Fitting a minibinder to peptide deformylase

This site on peptide deformylase posed a mixed chemical problem: aromatic and aliphatic side chains lay among charged groups and loops with exposed backbone. A binder covering such a surface has to bury the nonpolar parts while compensating the polar ones for the water they lose.

Target sequence: MSCILAVAQRGEAILNLNAAEVASSELNSPWLKQLAEAMHSTMLQKNGVGIAAPQVYVSKRLIIVASRPNPRYPDAPEMDAVVMVNPEILESSATTVLGEEGCLSVPDERGQVARAESIKLRYLTVAGEVVETLFSGFPARIVQHEIDHLNGVLFIQRL

Starting binder, a helical protein of 65 residues: DLRKEIEEKFGLSDEEFDELFEEYEKEYFSPELKAAEENLSEEEMEKYMKNFITLLKLDLEAENR

Backbone model:
């Protein structure tokens, strides 16, 4: 594990900001790579399945989605961790699904949140490559949760 | 003190650290975050600064590899 960052908590102003886009000059930079690695290590240390940069006091549009079984989410489907730069939901299914969510920034609180069952997503890799893909189920829930952080929205605001 | 640790490890004067800090802040942080920073409590500011300096240290270490 490289470095563990402090995680912003409910009530802190950073969590209410509309995060800035990552500039093209920052793509493939040592800074962005180190930020993503530190975010990932922080998420893993705290048994998370996703994390957004505002949660570690960096108001940039960068998220990690990494569904995997762990003590907090024993039934989570496993996927390779995906670092997403400037993610944008292009389409959302009309069908929504209620599901339990928690957040590293809202300890000891969980609740049922309706999310689109599937989404079409566009994002950049850290290297700047464009990816368009579909997510469904729990991974799609994580993406929607983390993008909310980029827009200054906590899951408790959707209960 | 994490600032002093970095200065010693990388041979930076206080002035060189300040210049580097300002460069990183300008390049990687937005005006909106700067405004929010001014509204942070002492505890929130400590966590913000800890994370920022930690990331700066990691970036410097990566560049020297």
């Amino acid at each position: 594990m490289s470095c563990i960052l402090a995680v912003a908590q409910r009530g802190e102003a950073i969590l209410n900001l509309n995060a800035a886009e990552v500039a093209s000059s920052e793509l493939n930079s040592p800074w962005l790579k180190q930020l993503a690695e530190a975010m990932h290590s922080t998420m893993l240390q705290k048994n998370g399945v996703g994390i957004a940069a505002p949660q570690v006091y960096v108001s940039k549009r960068l998220i990690i989605v990494a569904s995997r079984p762990n003590p907090r989410y024993p039934d989570a489907p496993e996927m390779d961790a995906v670092v997403m730069v400037n993610p944008e939901i292009l389409e959302s299914s009309a069908t929504t699904v209620l599901g339990e969510e928690g957040c590293l920034s809202v300890p000891d609180e969980r609740g049922q949140v309706a999310r689109a069952e599937s989404i079409k997503l566009r994002y950049l890799t850290v290297a700047g490559e464009v990816v368009e893909t579909l997510f469904s189920g729990f991974p799609a829930r994580i993406v929607q949760h983390e993008i909310d952080h980029l827009n200054g929205v906590l899951f408790i605001q959707r209960l | 003190d994490l600032r002093k640790e970095i200065e010693e490890k990388f041979g930076l004067s206080d002035e060189e650290f300040d210049e580097l800090f300002e460069e990183y802040e300008k390049e990687y942080f937005s005006p909106e975050l700067k405004a929010a920073e001014e509204n942070l409590s002492e505890e929130e500011m400590e966590k913000y600064m800890k994370n920022f300096i930690t990331l700066l240290k990691l970036d410097l270490e990566a560049e020297n590899r």

All structures were computed, so every effect on binding is a prediction and not a measurement. Each round mutated the incumbent, meaning the best design so far. Target residues are labelled as such, and all others belong to the binder.

1. E44P/N51Q changed helix 3, where E44 lay against target E12, and N51 touched target L5 and A6 while hydrogen bonding to the target backbone at A6 and V56. Modeling suggested that the binder lost much of its affinity. No reliable pose emerged. Proline may have disturbed the helix, and the longer glutamine may have misplaced the bonding amide.

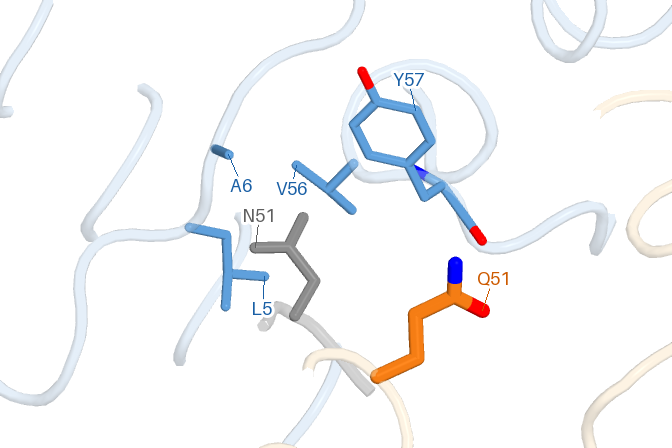
N51Q overlaid on the earlier pose near target L5, A6, V56 and Y57, with the old side chain gray, the new one orange and target residues blue. Dashes in these pictures mark polar contacts in a single prediction; the discussion ignores those that don't recur across predictions.

2. E32M/A35E altered helix 2, where E32 grazed target L17 and A35 had no lasting contact. Predicted affinity was essentially neither gained nor lost, and the incumbent stayed. M32 brushed target L17 and S59, while E35 rested on target L17, apparently to little net effect.

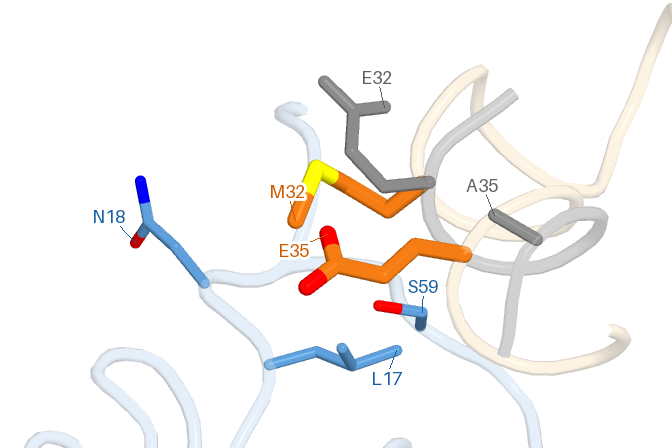
E32M/A35E beside target L17, N18 and S59.

3. L2A/K47E/N51S replaced the noncontacting L2, the backbone-bonding N51, and K47, which touched target A6 and Y57 and formed a salt bridge with target E12. Under these mutations, computed affinity moved sharply downward. The pose was uncertain, but glutamate probably repelled target E12, and serine may have been too short to replace asparagine's bonds.

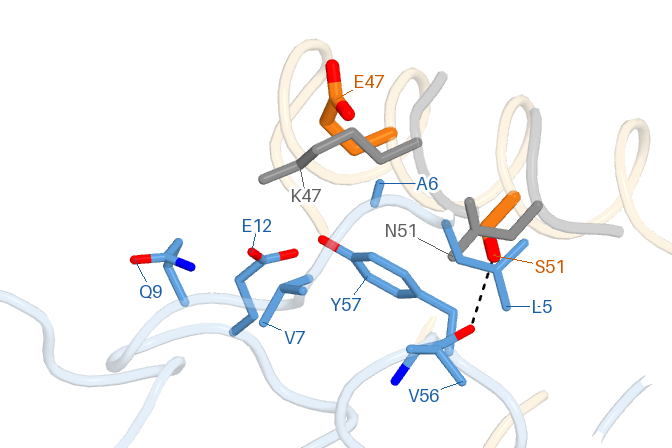
K47E/N51S with target residues including A6, E12, V56 and Y57.

4. L33F/E44F/L56K/L58F spanned the interface. L33 had touched target I14, L17 and S59, E44 target E12, and L58 target C3 and Q34; L56 had no steady partner. This form was predicted to grip less tightly. It could not be placed with confidence, so crowding by the phenylalanines remained only a possible explanation.

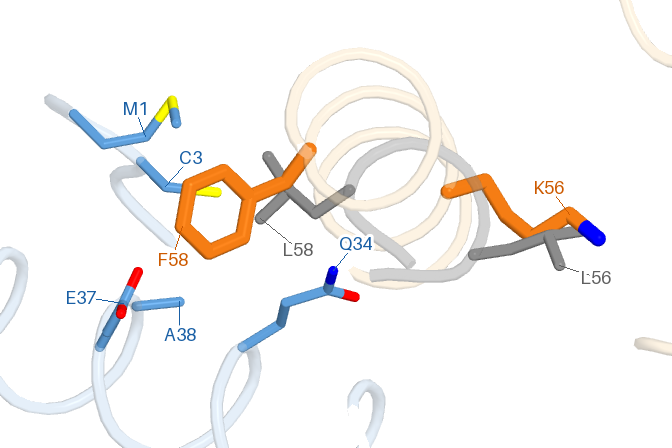
L56K/L58F near target M1, C3, Q34, E37 and A38.

5. E32L/E44K/Y48I changed residues that met target L17, E12 and Y57, respectively, the first only lightly. Modeling suggested that the binder lost affinity, and gave no dependable pose. Lysine should have relieved repulsion from target E12, but losing the aromatic ring against target Y57 may have outweighed any benefit.

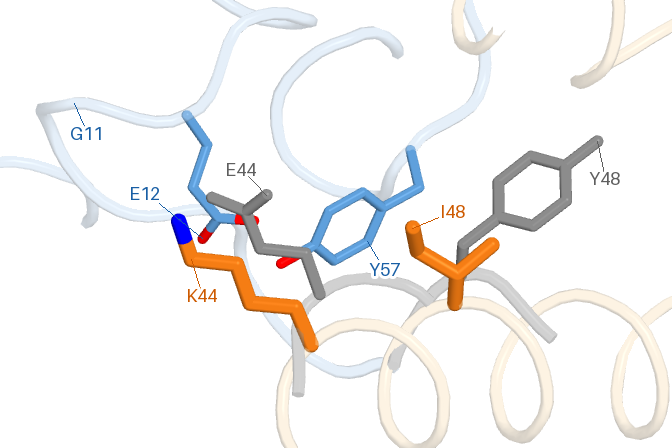
E44K/Y48I beside target G11, E12 and Y57.

6. Y28E/L58F/D59A replaced Y28, which lay on target E26 and W31; L58, on target C3 and Q34; and D59, which touched target P30 and W31 and bonded to the latter's backbone. As a result, predicted affinity was lost. In a shifted pose, E28 made a backbone hydrogen bond to target K60 and F58 reached target M1. Neither E28 nor A59 touched target W31, a plausible source of the loss.

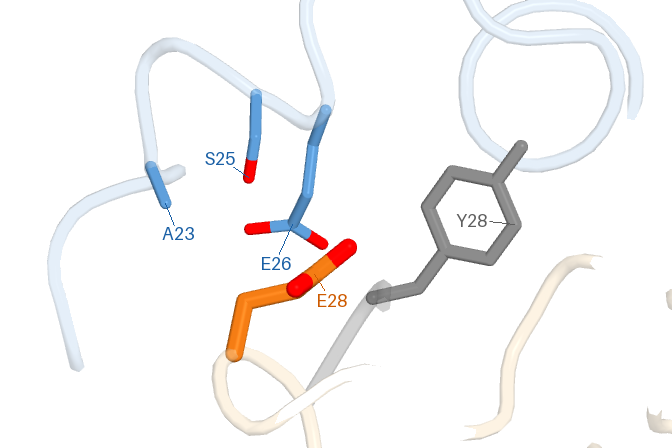
Y28E near target A23, S25 and E26, with the old binder overlaid on the new pose.

7. Y28H/L40Y/Y48F changed the ring on target E26 and W31, a loop leucine without steady contacts, and the ring on target Y57. Computed affinity moved upward, and this variant became the incumbent. H28 kept both neighbors and hydrogen bonded to target E26, Y40 grazed target I14 and Y57, and F48 stayed on target Y57. Y24 also gained a hydrogen bond to target W31. Adding polar bonds while retaining aromatic packing probably helped, though no mutation was tested alone.

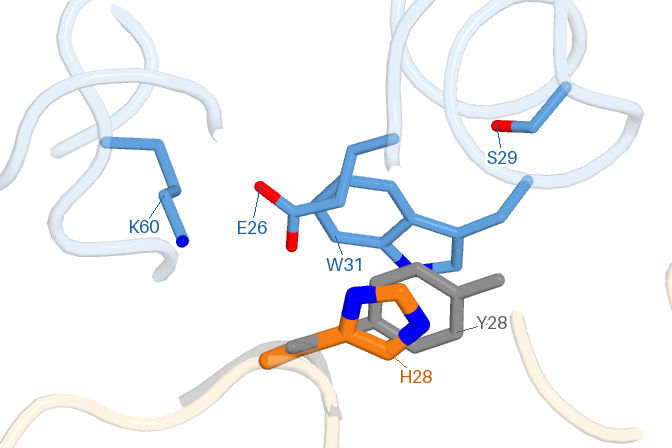
Y28H among target E26, S29, W31 and K60.

8. In E7Q/L20K/E32M/F52Q, only E32 had held a steady contact, with target L17. The new form was predicted to grip more tightly and was carried forward. Q52 hydrogen bonded to the backbone of target Y57, M32 merely brushed target N18, and Q7 and K20 remained without partners. The new bond offered a possible explanation, but the contributions could not be separated.

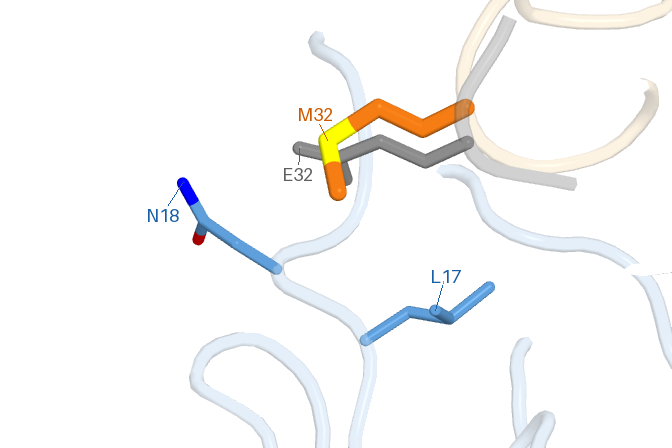
E32M beside target L17 and N18.

9. A35E/E63K changed two residues with no lasting target contact. Modeling suggested that the binder gained affinity, making this the incumbent. E35 settled against target L17, while K63 stayed free. The pose shifted, bringing F29 onto target W31 and V58 and M32 onto target V58, but breaking the hydrogen bonds gained in round 7. Broader packing may have paid for them. A35E had been part of a neutral pair in round 2, so any benefit from it may have depended on its surroundings.

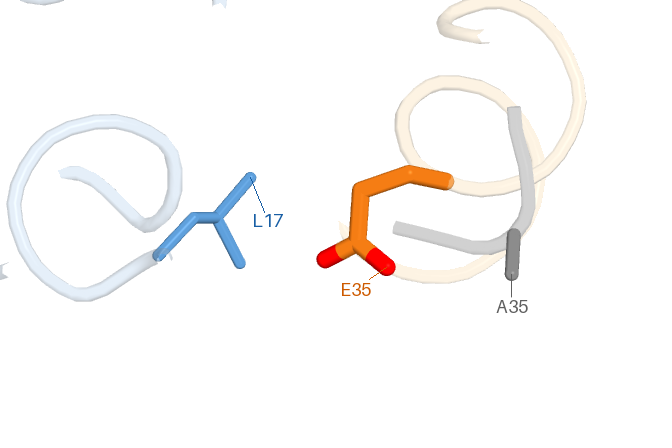
A35E beside target L17.

10. F29H/Y40I/K47H replaced F29, on target W31 and V58; Y40, on target A13 and Y57; and K47, the salt-bridge partner of target E12. Affinity was lost in the prediction. The pose moved, and H29 and I40 found no steady partners. H47 still touched target A6 and Y57 but lacked the salt bridge. Hydrogen bonds regained elsewhere apparently failed to compensate.

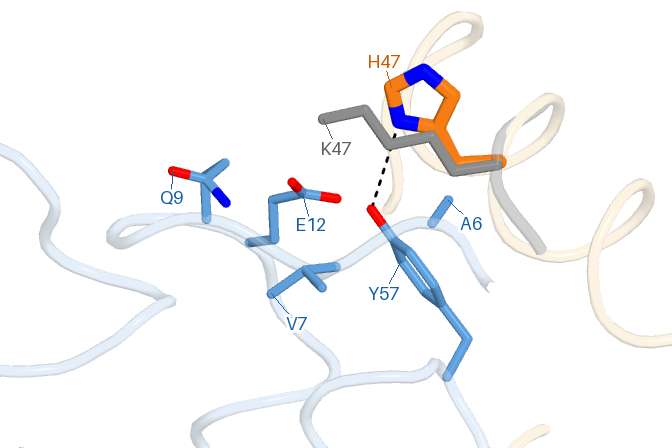
K47H near target A6, V7, Q9, E12 and Y57.

11. Y24V/N51I/L55A altered Y24, on target W31; N51, bonded to the target backbone; and L55, on target W31 and L35. Computed affinity moved far downward, with no trustworthy pose. Isoleucine's side chain cannot hydrogen bond, and the other two mutations removed nonpolar surface, so both kinds of interaction probably suffered.

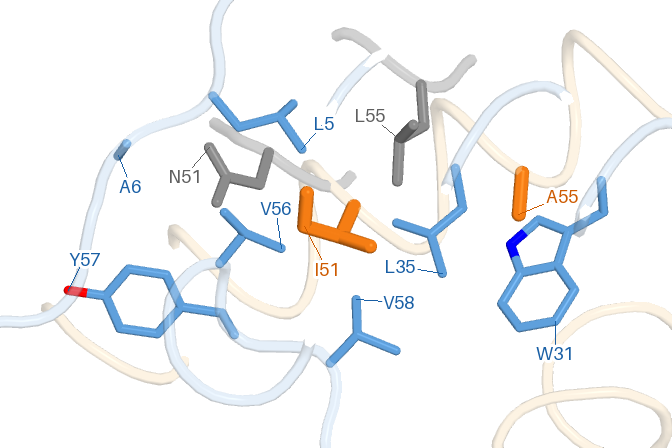
N51I/L55A with target residues including L5, A6, W31, L35 and V56.

12. E25Q/E27K/S30G changed helix 2 residues that had no steady partners on the target. This form was expected to grip more tightly and became the incumbent. The new residues made no lasting contacts either, although M32 gained target K60 and L55 lost target W31. The contacts did not clearly explain the improvement.

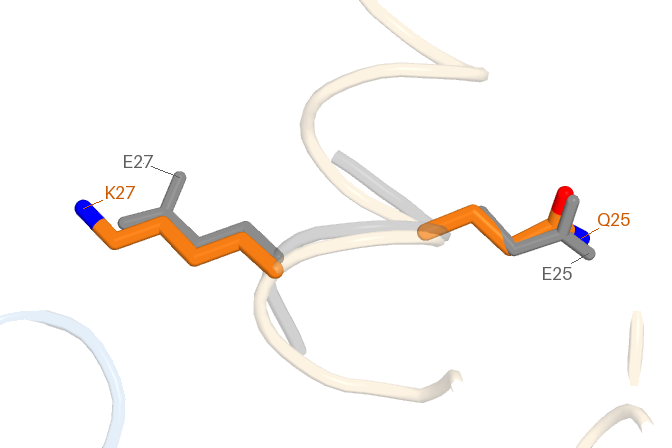
E25Q/E27K, with no target residue close enough to draw.

13. L55A/D59E changed L55, now against target L5 and L35, and D59, which only skimmed target Q34. Modeling suggested a large loss of affinity. E59 skimmed the same residue, whereas A55 lost the leucine's contacts. An unfilled hydrophobic patch was the likelier cause, consistent with round 11, although L55A was never tested alone.

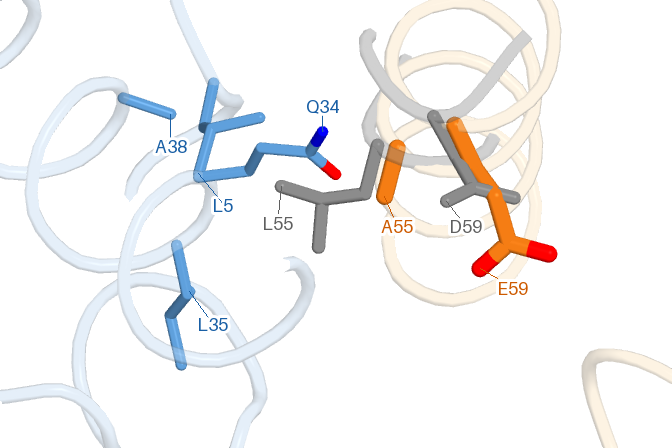
L55A/D59E near target L5, Q34, L35 and A38.

14. H28E/F48W replaced the rings lying on target W31 and Y57, respectively. As a result, much of the predicted affinity was lost. Both contacts persisted, and W48 even bonded to the backbone of target Y57, so contacts alone did not account for the loss. Glutamate near target E26 may have been unfavorable, as perhaps in round 6, or tryptophan too bulky.

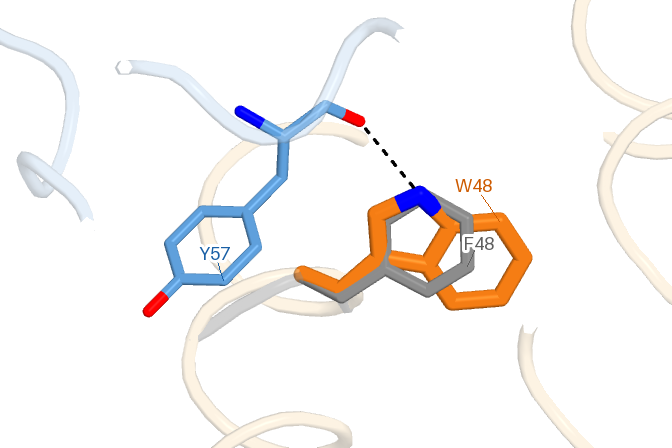
F48W beside target Y57.

15. E5W/K47H/N51K changed the noncontacting E5, the lysine paired with target E12, and the asparagine bonded to target A6 and V56. Computed affinity moved steeply downward, and the binder could not be placed reliably. Loss of the salt bridge and the backbone bonds was a reasonable inference.

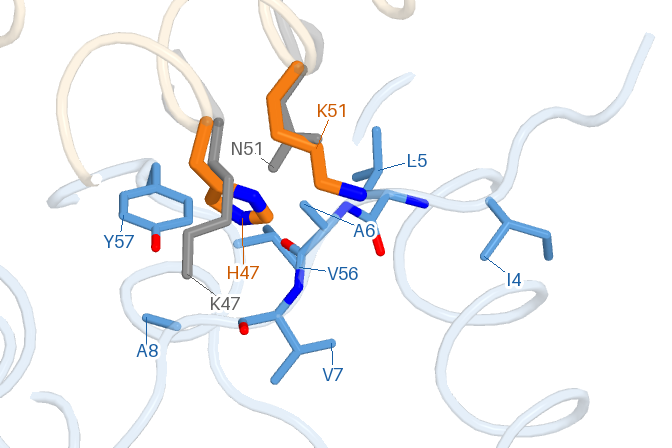
K47H/N51K overlaid on the earlier pose, near target residues including L5, A6, V56 and Y57.

16. Y40R/F48I replaced Y40, on target A13, I14 and Y57, and F48, also on target Y57. This form was predicted to grip less tightly. I48 kept its contact and K50 gained a bond to the backbone of target I4, but R40 had no steady partner, E35 left target L17, and E44 lost a bond to the backbone of target A13. As in round 10, removing the tyrosine may have loosened this edge of the interface.

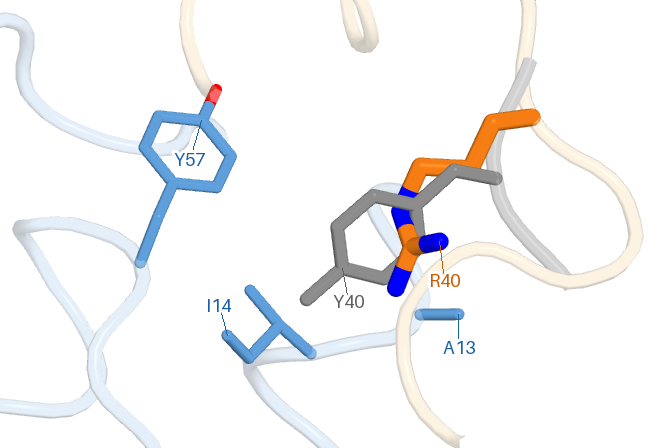
Y40R near target A13, I14 and Y57.

The best design was the incumbent from round 12, which carried the mutations of rounds 7, 8, 9 and 12. It had a confidently modeled interface and was predicted to bind far better than the starting binder.

Final sequence: DLRKEIQEKFGLSDEEFDEKFEEYQKKHFGPMLKEAEENYSEEEMEKFMKNQITLLKLDLEAKNR

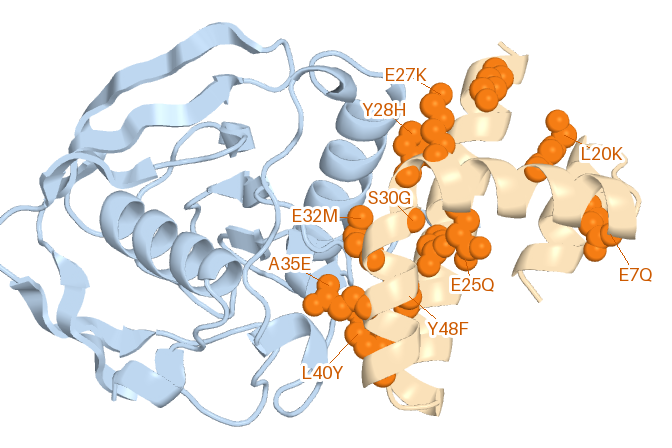
The whole final complex, with the target pale blue, the binder pale orange and side chains that differ from the start as orange spheres.

The predictions favored keeping the core of helix 3: asparagine at 51 to bond with the backbone of target A6 and V56, lysine at 47 to pair with target E12, and leucine at 55 to cover target L5 and L35. T54 and L58 extended this face over target C3. Around the core, the models favored moderately sized rings: Y24 and H28 on target W31, and Y40 and F48 on target Y57. M32 and E35 added packing at the rim.

The predictions disfavored variants that replaced N51 or K47, shrank L55, put glutamate at 28, removed the ring at 40, or placed isoleucine or tryptophan at 48. No variant replacing E44 improved either, despite its like-charged neighbor, target E12. Because mutations always came in groups, each single-position preference remained an inference.